The starting design was a 64-residue minibinder of four helices, modelled against the endoribonuclease YbeY from Cystobacterineae. It lay with its first helix across the target's strands, while its second and third helices met an adjoining loop. All effects on binding described here come from structure prediction, as do the structures themselves, and none was measured in a laboratory.

Target sequence: MSSRRSSRSPPAGALTVLCSSKSAHATRLTQLAQSFAHTLKLGPSELSLSLVRDPAIRVLKREYFGIDAATDVLSFPAGDFPGPGPAPLGDIVISLDTAKRAAKDFGSTLEHELALYLAHGLLHLLGHDHQTKADARRMERLERQLLGHAGMLSRSDEL

Starting binder sequence: MTEEEKQELRKNFSLMLRFAAKKLGEEELAEIKKTSESFDEFFDKFADLVGKYEDLFGYLLKLV

A model of the two together, with the target as the first chain:
């Protein structure tokens, strides 16, 4: 009989990540974003991810936030759309240059800094902020939870 | 617009939307959003709009 079965397969995950970079960092960040989405119990969603250098993120920060400076991560929410299908969350843009400097300055790893920036950016797309001390503490707790559930690279990095 | 070009546009949707709004204004984009019943419908209409402006499309893809 035909090798085409009609039996349903469960979806691989709730989050589809569209990444414009092909580096090993992008592959790992894609997997982390999907882990974060699972931990947050997101429904079907779509995220755009870019790894850039300081000059590009500086242009974006000036253009959209009015500040002429490089930064670690920027989030651009997509807005709300009705109907079926994956909900577009938005774009996250991470500076690889800033992550490298932070890893050196804090004595952490590049992978840890990138994961933190991704978690931070994703929480912003979902409407979290840190305007008050309570909001900042909640966001920090969620970031720790996301990194912890992902088996954050710190354990593998130490080896 | 080819499927490959649509894929590239989708990879940076929120930035592309903001660039298009700056260059074209927000009126037509708001109308497309108002008349769309899903994100995929909006995206298809957005891609058609961007495709009418070939220099805009090329510029947008090079920014990111």
């Amino acid at each position: 009989m035909s090798s085409r079965r009609s039996s349903r397969s469960p979806p691989a995950g709730a989050l589809t990540v569209l990444c414009s970079s092909k580096s090993a960092h992008a592959t790992r960040l894609t997997q982390l974003a999907q882990s974060f989405a699972h931990t947050l119990k997101l429904g079907p969603s779509e995220l755009s991810l870019s790894l850039v250098r300081d000059p590009a993120i500086r242009v974006l920060k000036r253009e959209y936030f009015g500040i002429d400076a490089a930064t670690d991560v920027l989030s651009f929410p997509a807005g709300d759309f009705p109907g079926p299908g994956p909900a577009p969350l938005g774009d996250i843009v991470i500076s690889l240059d800033t992550a490298k400097r932070a890893a050196k300055d804090f004595g952490s790893t590049l992978e840890h800094e990138l994961a933190l920036y991704l978690a931070h950016g994703l929480l912003h797309l979902l409407g979290h902020d840190h305007q008050t001390k309570a909001d900042a503490r909640r966001m920090e707790r969620l970031e720790r939870q996301l990194l912890g559930h992902a088996g954050m690279l710190s354990r593998s990095d130490e080896l | 617009m080819t499927e490959e070009e649509k894929q590239e546009l989708r990879k940076n949707f929120s930035l592309m939307l903001r660039f298009a709004a700056k260059k074209l204004g927000e009126e037509e984009l708001a109308e497309i959003k108002k008349t769309s019943e899903s994100f995929d419908e909006f995206f298809d209409k957005f891609a058609d709009l961007v495709g009418k402006y070939e220099d805009l499309f090329g510029y947008l893809l090079k920014l990111v």

Along the binder's first helix, Arg10 and Lys11 addressed the target's Leu18, Glu46 and Ser48, while Ser14, Leu15 and Arg18 gathered around the target's Phe76. The binder's Phe13, Phe39 and Phe42 converged on Phe81 in the target's loop. Each replacement below is in the binder, and each candidate was built from the running best and compared with it.

The first candidate combined Ser14Ile, Lys22Tyr and Phe42Leu. Ser14 had hydrogen-bonded to the backbone of the target's Phe76, Lys22 had formed a salt bridge with its Glu63, and Phe42 had rested on its Phe81. The predicted effect was strongly negative. Ile14 touched more of the target but had no hydroxyl for the hydrogen bond, Tyr22 only grazed Glu63, and Leu42 still met Phe81. Extra packing probably did not repay the lost polar contacts.

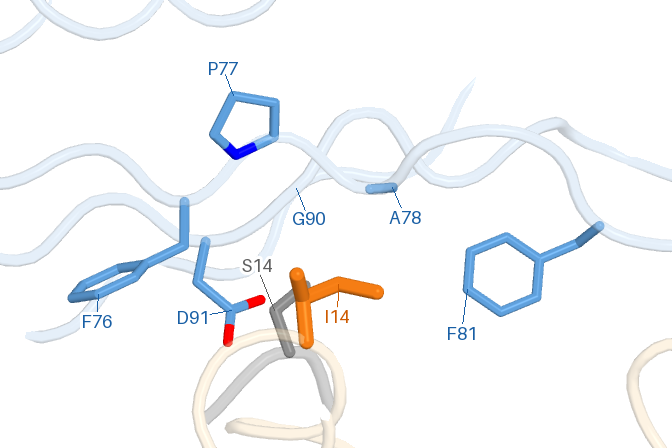
Ser14Ile beside the target's Phe76, Ala78 and Asp91, with the old side chain gray, the new one orange and target residues blue. Here and below, any dashes link polar atoms that lie close in one sampled model; the description keeps to bonds found in a majority of the models.

Next came Phe13Met, Glu37Trp and Phe39Tyr. Both phenylalanines had packed against the target's Phe81, and Glu37 had brushed its Pro82 and Gly83. This was expected to be a much weaker binder. The model could not place it with confidence, so disruption of the aromatic cluster is only a guess.

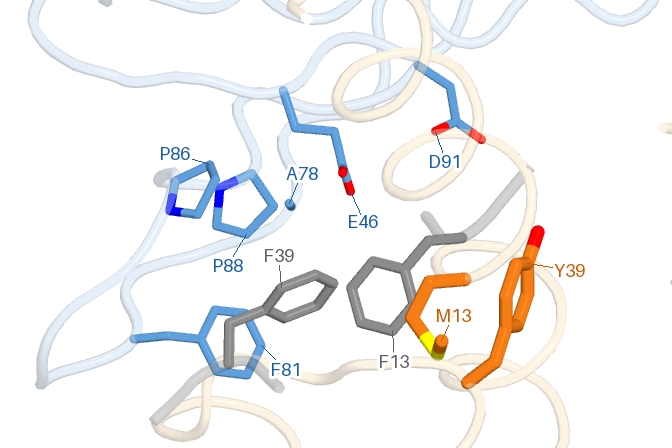
Phe39Tyr and Phe13Met, overlaid on the earlier pose, near the target's Ala78, Phe81 and Pro88.

Leu15Phe was paired with Glu27Lys. Leu15 had nestled among the target's Leu60, Tyr64 and Phe76, whereas Glu27 had no lasting contact. The modelled interaction got weaker. Phe15 kept those neighbours and also packed against the target's Asp91 and Val93, but the binder's Lys11 slipped off the target's Leu18. The ring may have been too bulky for the helix to seat as before.

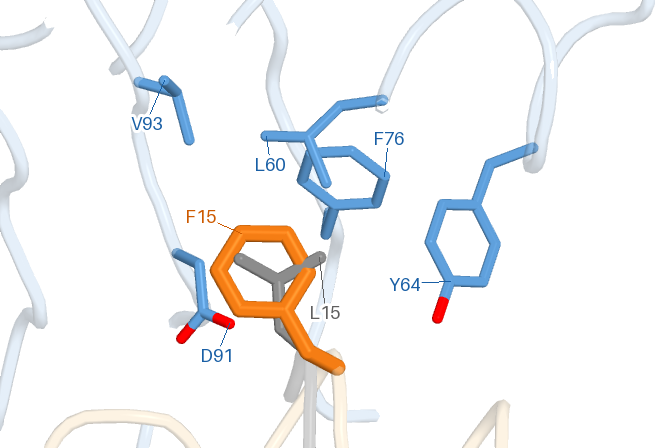
Leu15Phe among the target's Leu60, Tyr64, Phe76 and Val93.

Another candidate carried Arg10Leu, Leu15Met and Arg18Glu. Arg10 had formed a salt bridge with the target's Glu46, Leu15 had occupied the hydrophobic pocket just described, and Arg18 had lain across the target's Tyr64 and Phe76 while bonding to its Pro77 backbone. The set was expected to reduce affinity. Met15 stayed in the pocket, but Leu10 scarcely reached the target and Glu18 kept only Tyr64, so the losses at those two positions are the likelier causes.

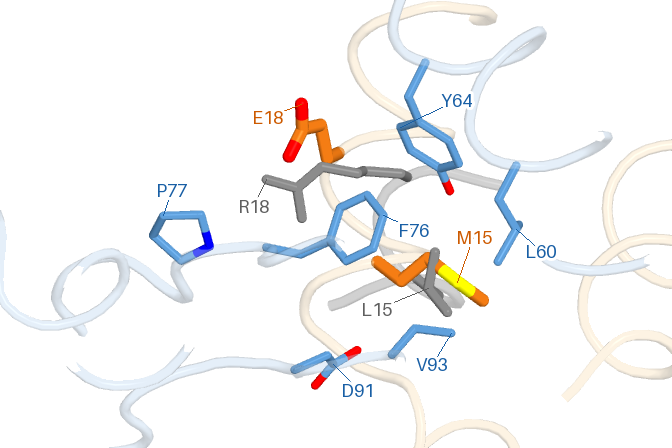
Leu15Met and Arg18Glu near the target's Leu60, Tyr64, Phe76 and Pro77.

Leu15Ile came with Ser38Asp, changing the pocket residue and a loop serine that had skimmed the target's Pro82 and Pro84. The predicted effect was positive, and this became the running best. Ile15 packed against the target's Leu60, Phe76 and Asp91, Asp38 settled on its Gly83, and the binder's Ser14 gained a hydrogen bond to Asp91. The branched side chain may have seated the helix better, though either replacement could be responsible.

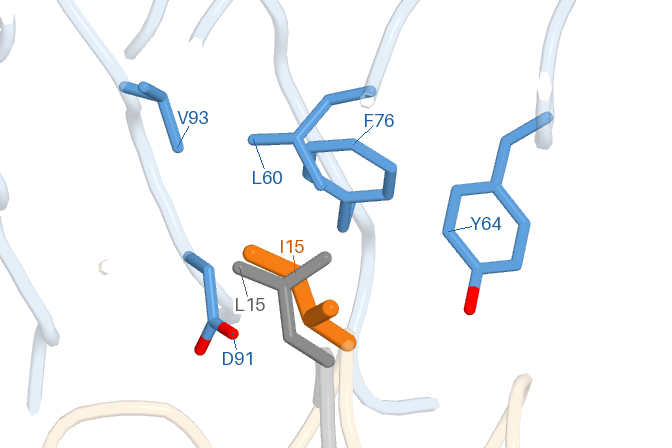
Leu15Ile among the target's Leu60, Phe76 and Asp91.

Arg10Leu was then tried with Leu17Ile. Arg10 still paired with the target's Glu46, and Leu17 lightly touched its Ala78. The modelled interaction became far weaker. Leu10 kept the packing on the target's Leu18 and the backbone bond to its Ser48, but the salt bridge was gone, and Ile17 made no stable contact. This suggests that the charge at position 10 mattered.

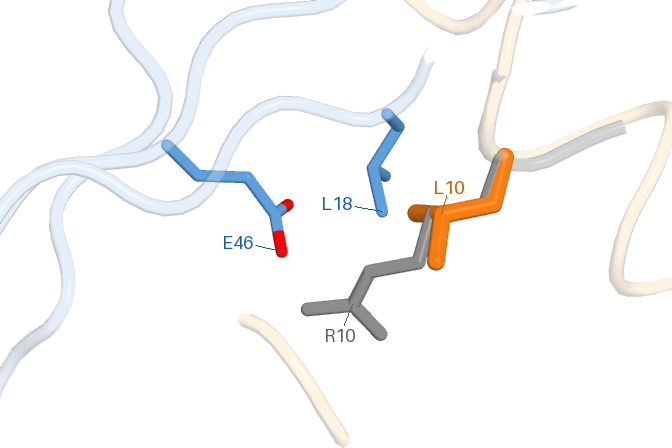
Arg10Leu beside the target's Leu18 and Glu46.

Ser14Thr and Phe42Ile followed. Ser14 had been hydrogen-bonded to the target's Phe76 backbone and Asp91, and Phe42 had leaned on its Phe81. The pair was expected to reduce affinity sharply, and no reliable pose emerged. Threonine retains a hydroxyl, so its added methyl may have crowded the site, or the missing ring at position 42 may have been the problem.

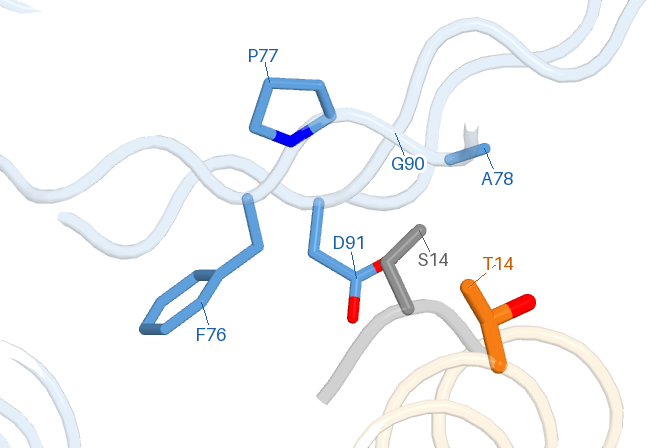
Ser14Thr, overlaid on the earlier pose, near the target's Phe76, Gly90 and Asp91.

In the candidate with Arg18Lys and Leu60Ile, the arginine had contacted the target's Tyr64, Phe76 and Pro77, and the leucine had just reached Tyr64. Predicted binding was essentially unchanged, and the running best stayed. Lys18 reproduced the packing and the bond to the Pro77 backbone, while Ile60 remained peripheral. Arginine's guanidinium group therefore seemed dispensable here.

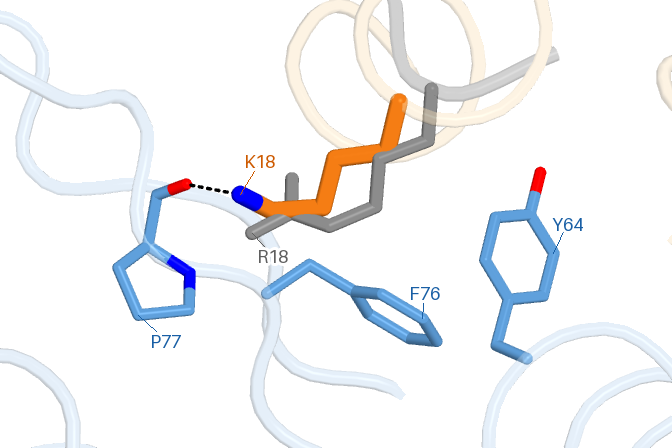
Arg18Lys against the target's Tyr64, Phe76 and Pro77.

Glu3Pro, Glu41Asp and Tyr59Leu altered three residues with no persistent target contact. The predicted effect was neutral, and they were not kept. None of the new side chains engaged the target either, which probably explains the indifference.

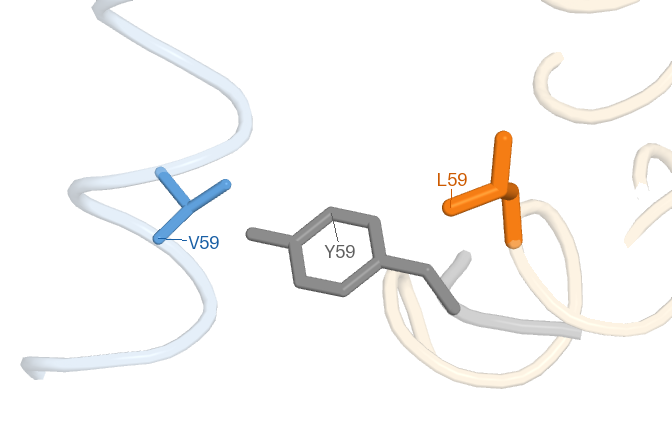
The binder's Tyr59Leu, shown with the target's Val59.

Ile15Ser was combined with Phe42Val. Ile15 had packed against the target's Leu60, Phe76 and Asp91, and Phe42 against its Phe81. A much weaker binder was predicted. Ser15 hydrogen-bonded to Asp91 but no longer reached Leu60, and the binder's Ser14 lost both side-chain hydrogen bonds, while Val42 still touched Phe81. A small polar residue probably left the pocket underfilled.

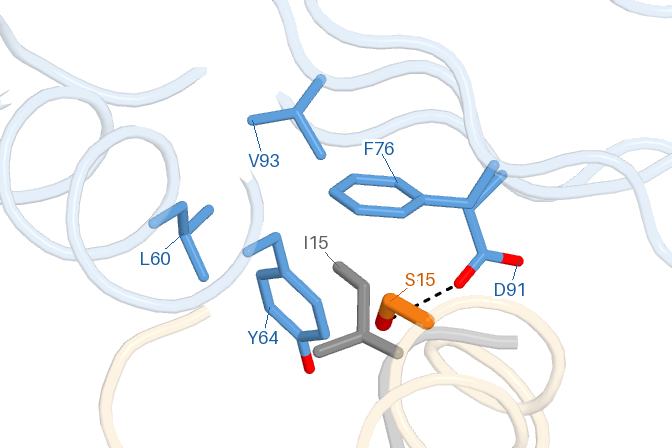
Ile15Ser among the target's Leu60, Phe76 and Asp91.

Ile15Arg, Arg18Ile and Phe39Leu together changed the pocket residue, its neighbour over the target's Tyr64 and Phe76, and a ring touching the target's Phe81 and Pro88. The predicted effect was heavily negative. Yet Arg15 gained a salt bridge with the target's Asp91 and a hydrogen bond to its Ser50, and Ile18 and Leu39 kept most of the old packing. The contacts explain this poorly, though burying a charge among hydrophobic residues may have been costly.

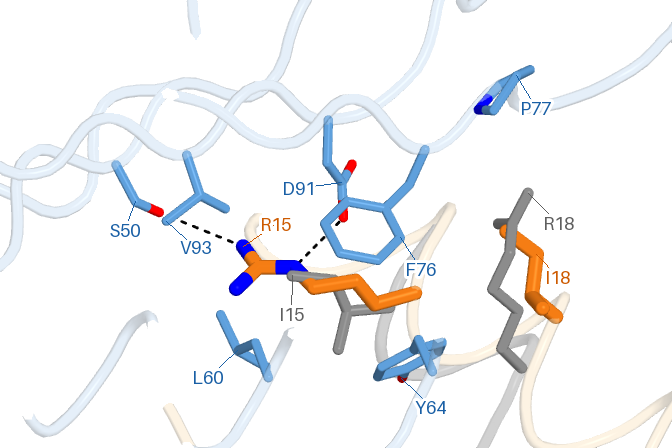
Ile15Arg and Arg18Ile near the target's Ser50, Tyr64, Phe76 and Asp91.

The next replacements were Lys11Gln, Arg18Leu and Glu37Ser. Lys11 had lain against the target's Cys19 and Ser20, Arg18 had covered its Tyr64 and Phe76 and bonded to Pro77, and Glu37 had skirted its loop. These were expected to enhance affinity, and all three entered the running best. Gln11 hydrogen-bonded to the backbone of the target's Leu18, Cys19 and Leu49, plausibly because an amide can both donate and accept. The binder's Leu18 kept the packing on both aromatic rings without the Pro77 bond, Ser37 stayed marginal, and its Tyr59 gained a hydrogen bond to the target's Tyr64. The glutamine is an attractive explanation, but it was never tested alone.

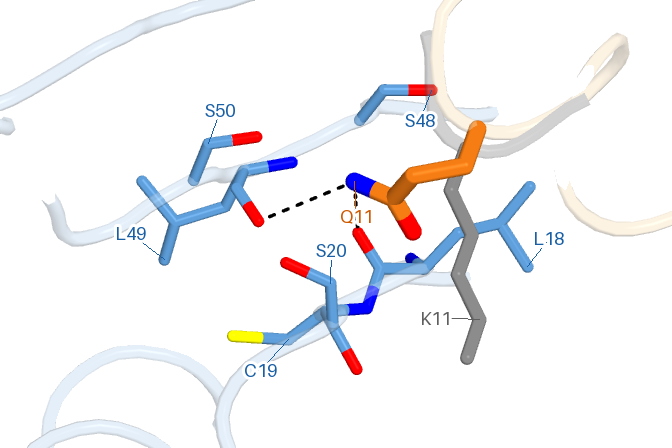
Lys11Gln beside the target's Leu18, Cys19, Ser20 and Leu49.

Arg10Ser and Ile15Phe then replaced the partner of the target's Glu46 and the residue between its Leu60, Tyr64 and Phe76. The modelled interaction weakened greatly. Ser10 lost both the salt bridge and the backbone bond to the target's Ser48. Phe15 kept the pocket contacts, but the binder's Gln11, Ser14 and Tyr59 each lost a hydrogen bond, perhaps because the helix shifted.

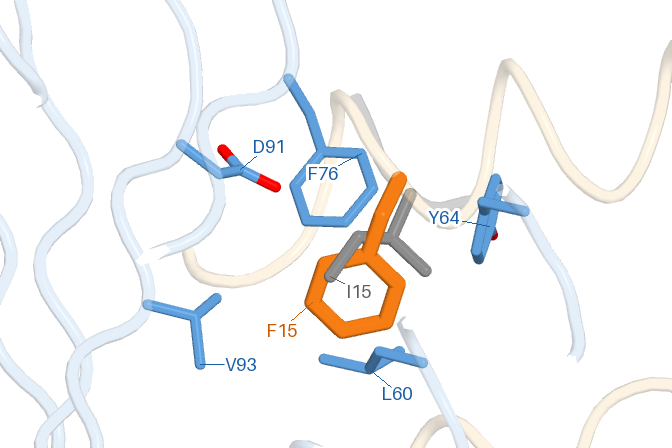
Ile15Phe among the target's Leu60, Tyr64 and Phe76.

Ile15Ala was tried with Phe19Asn, at the same pocket and at a ring that had grazed the target's Glu63 and Tyr64. Expected affinity fell steeply, and the binder's placement became uncertain. Alanine was presumably too small for the pocket, although losing Phe19 may also have mattered.

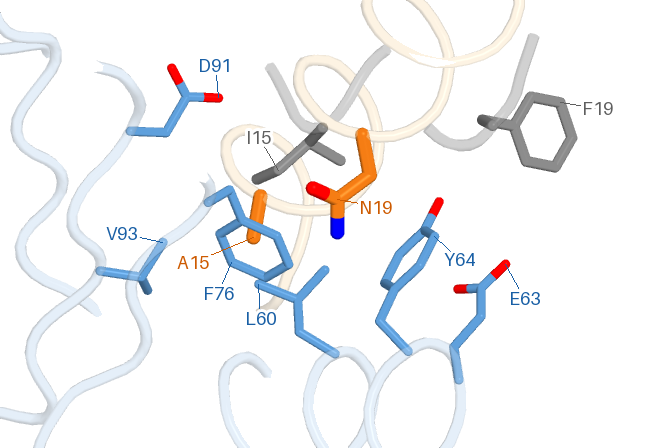
Ile15Ala and Phe19Asn, overlaid on the earlier pose, near the target's Leu60, Glu63, Tyr64 and Phe76.

Phe13His came with Tyr59Pro. Phe13 had packed against the target's Ala78 and Phe81, and Tyr59 had hydrogen-bonded to its Glu63 and Tyr64. This candidate was expected to be a far weaker binder. His13 made only a backbone bond to the target's Asp91, Pro59 lost touch, and the binder's Gln11 gave up two hydrogen bonds. The polar ring likely suited Phe81 poorly, and proline may have distorted the fourth helix.

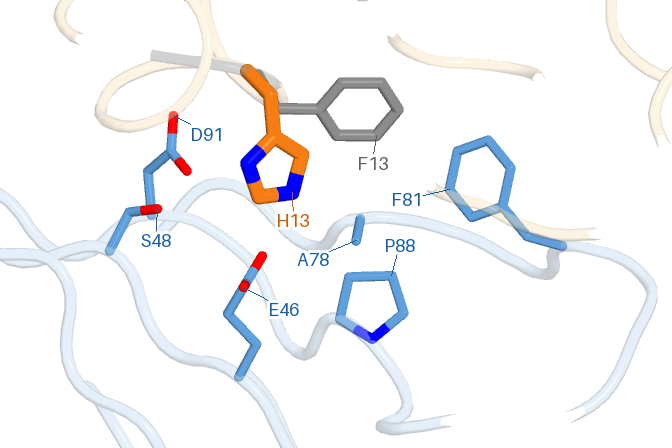
Phe13His near the target's Ala78, Phe81 and Asp91.

Arg10Ile and Tyr59Arg replaced the residue paired with the target's Glu46 and the tyrosine bonded to its Glu63 and Tyr64. The predicted effect was again strongly negative, with no trustworthy pose. Loss of the salt bridge would fit the other replacements at position 10, but Arg59 could have contributed.

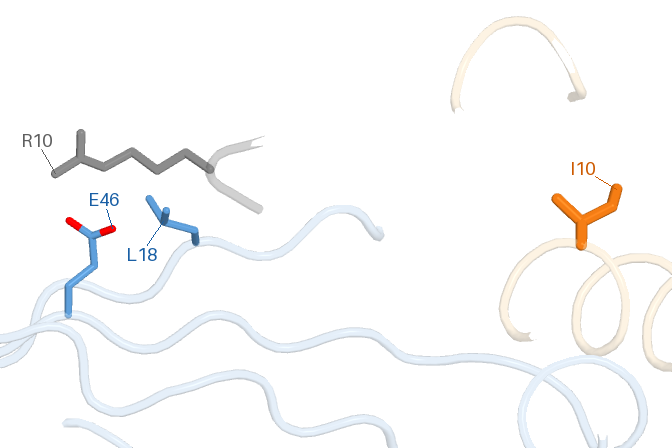
Arg10Ile, overlaid on the earlier pose, beside the target's Leu18 and Glu46.

The best design overall carried Lys11Gln, Leu15Ile, Arg18Leu, Glu37Ser and Ser38Asp. It was expected to be a much stronger binder than the start, and its interface was modelled with confidence.

Final binder sequence: MTEEEKQELRQNFSIMLLFAAKKLGEEELAEIKKTSSDFDEFFDKFADLVGKYEDLFGYLLKLV

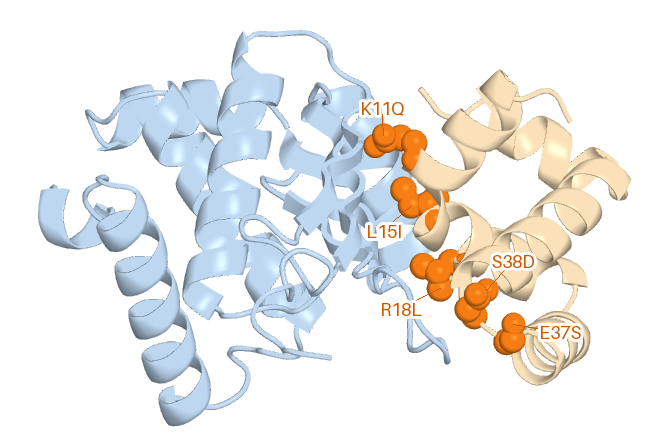
The final complex, with the target pale blue, the binder pale orange and the side chains that differ from the start as orange spheres.

Since replacements always came in groups, preferences at single positions remain inferences. The predictions favored a first helix with arginine at 10 for the target's Glu46, glutamine at 11 for the backbone of its strands, and a small serine at 14 bonding to its Phe76 and Ala78 backbone. They favored isoleucine at 15, in the pocket formed by the target's Leu60, Tyr64 and Phe76, and a side chain at 18 able to cover both rings, such as leucine. Phenylalanines at binder positions 13, 39 and 42 were preferred around the target's Phe81, with Tyr59 reaching its Glu63 and Tyr64. The predictions argued against removing the charge at 10, branching at 14, altering the aromatic cluster, or putting a small, charged or aromatic residue at 15, even when it offered more contacts.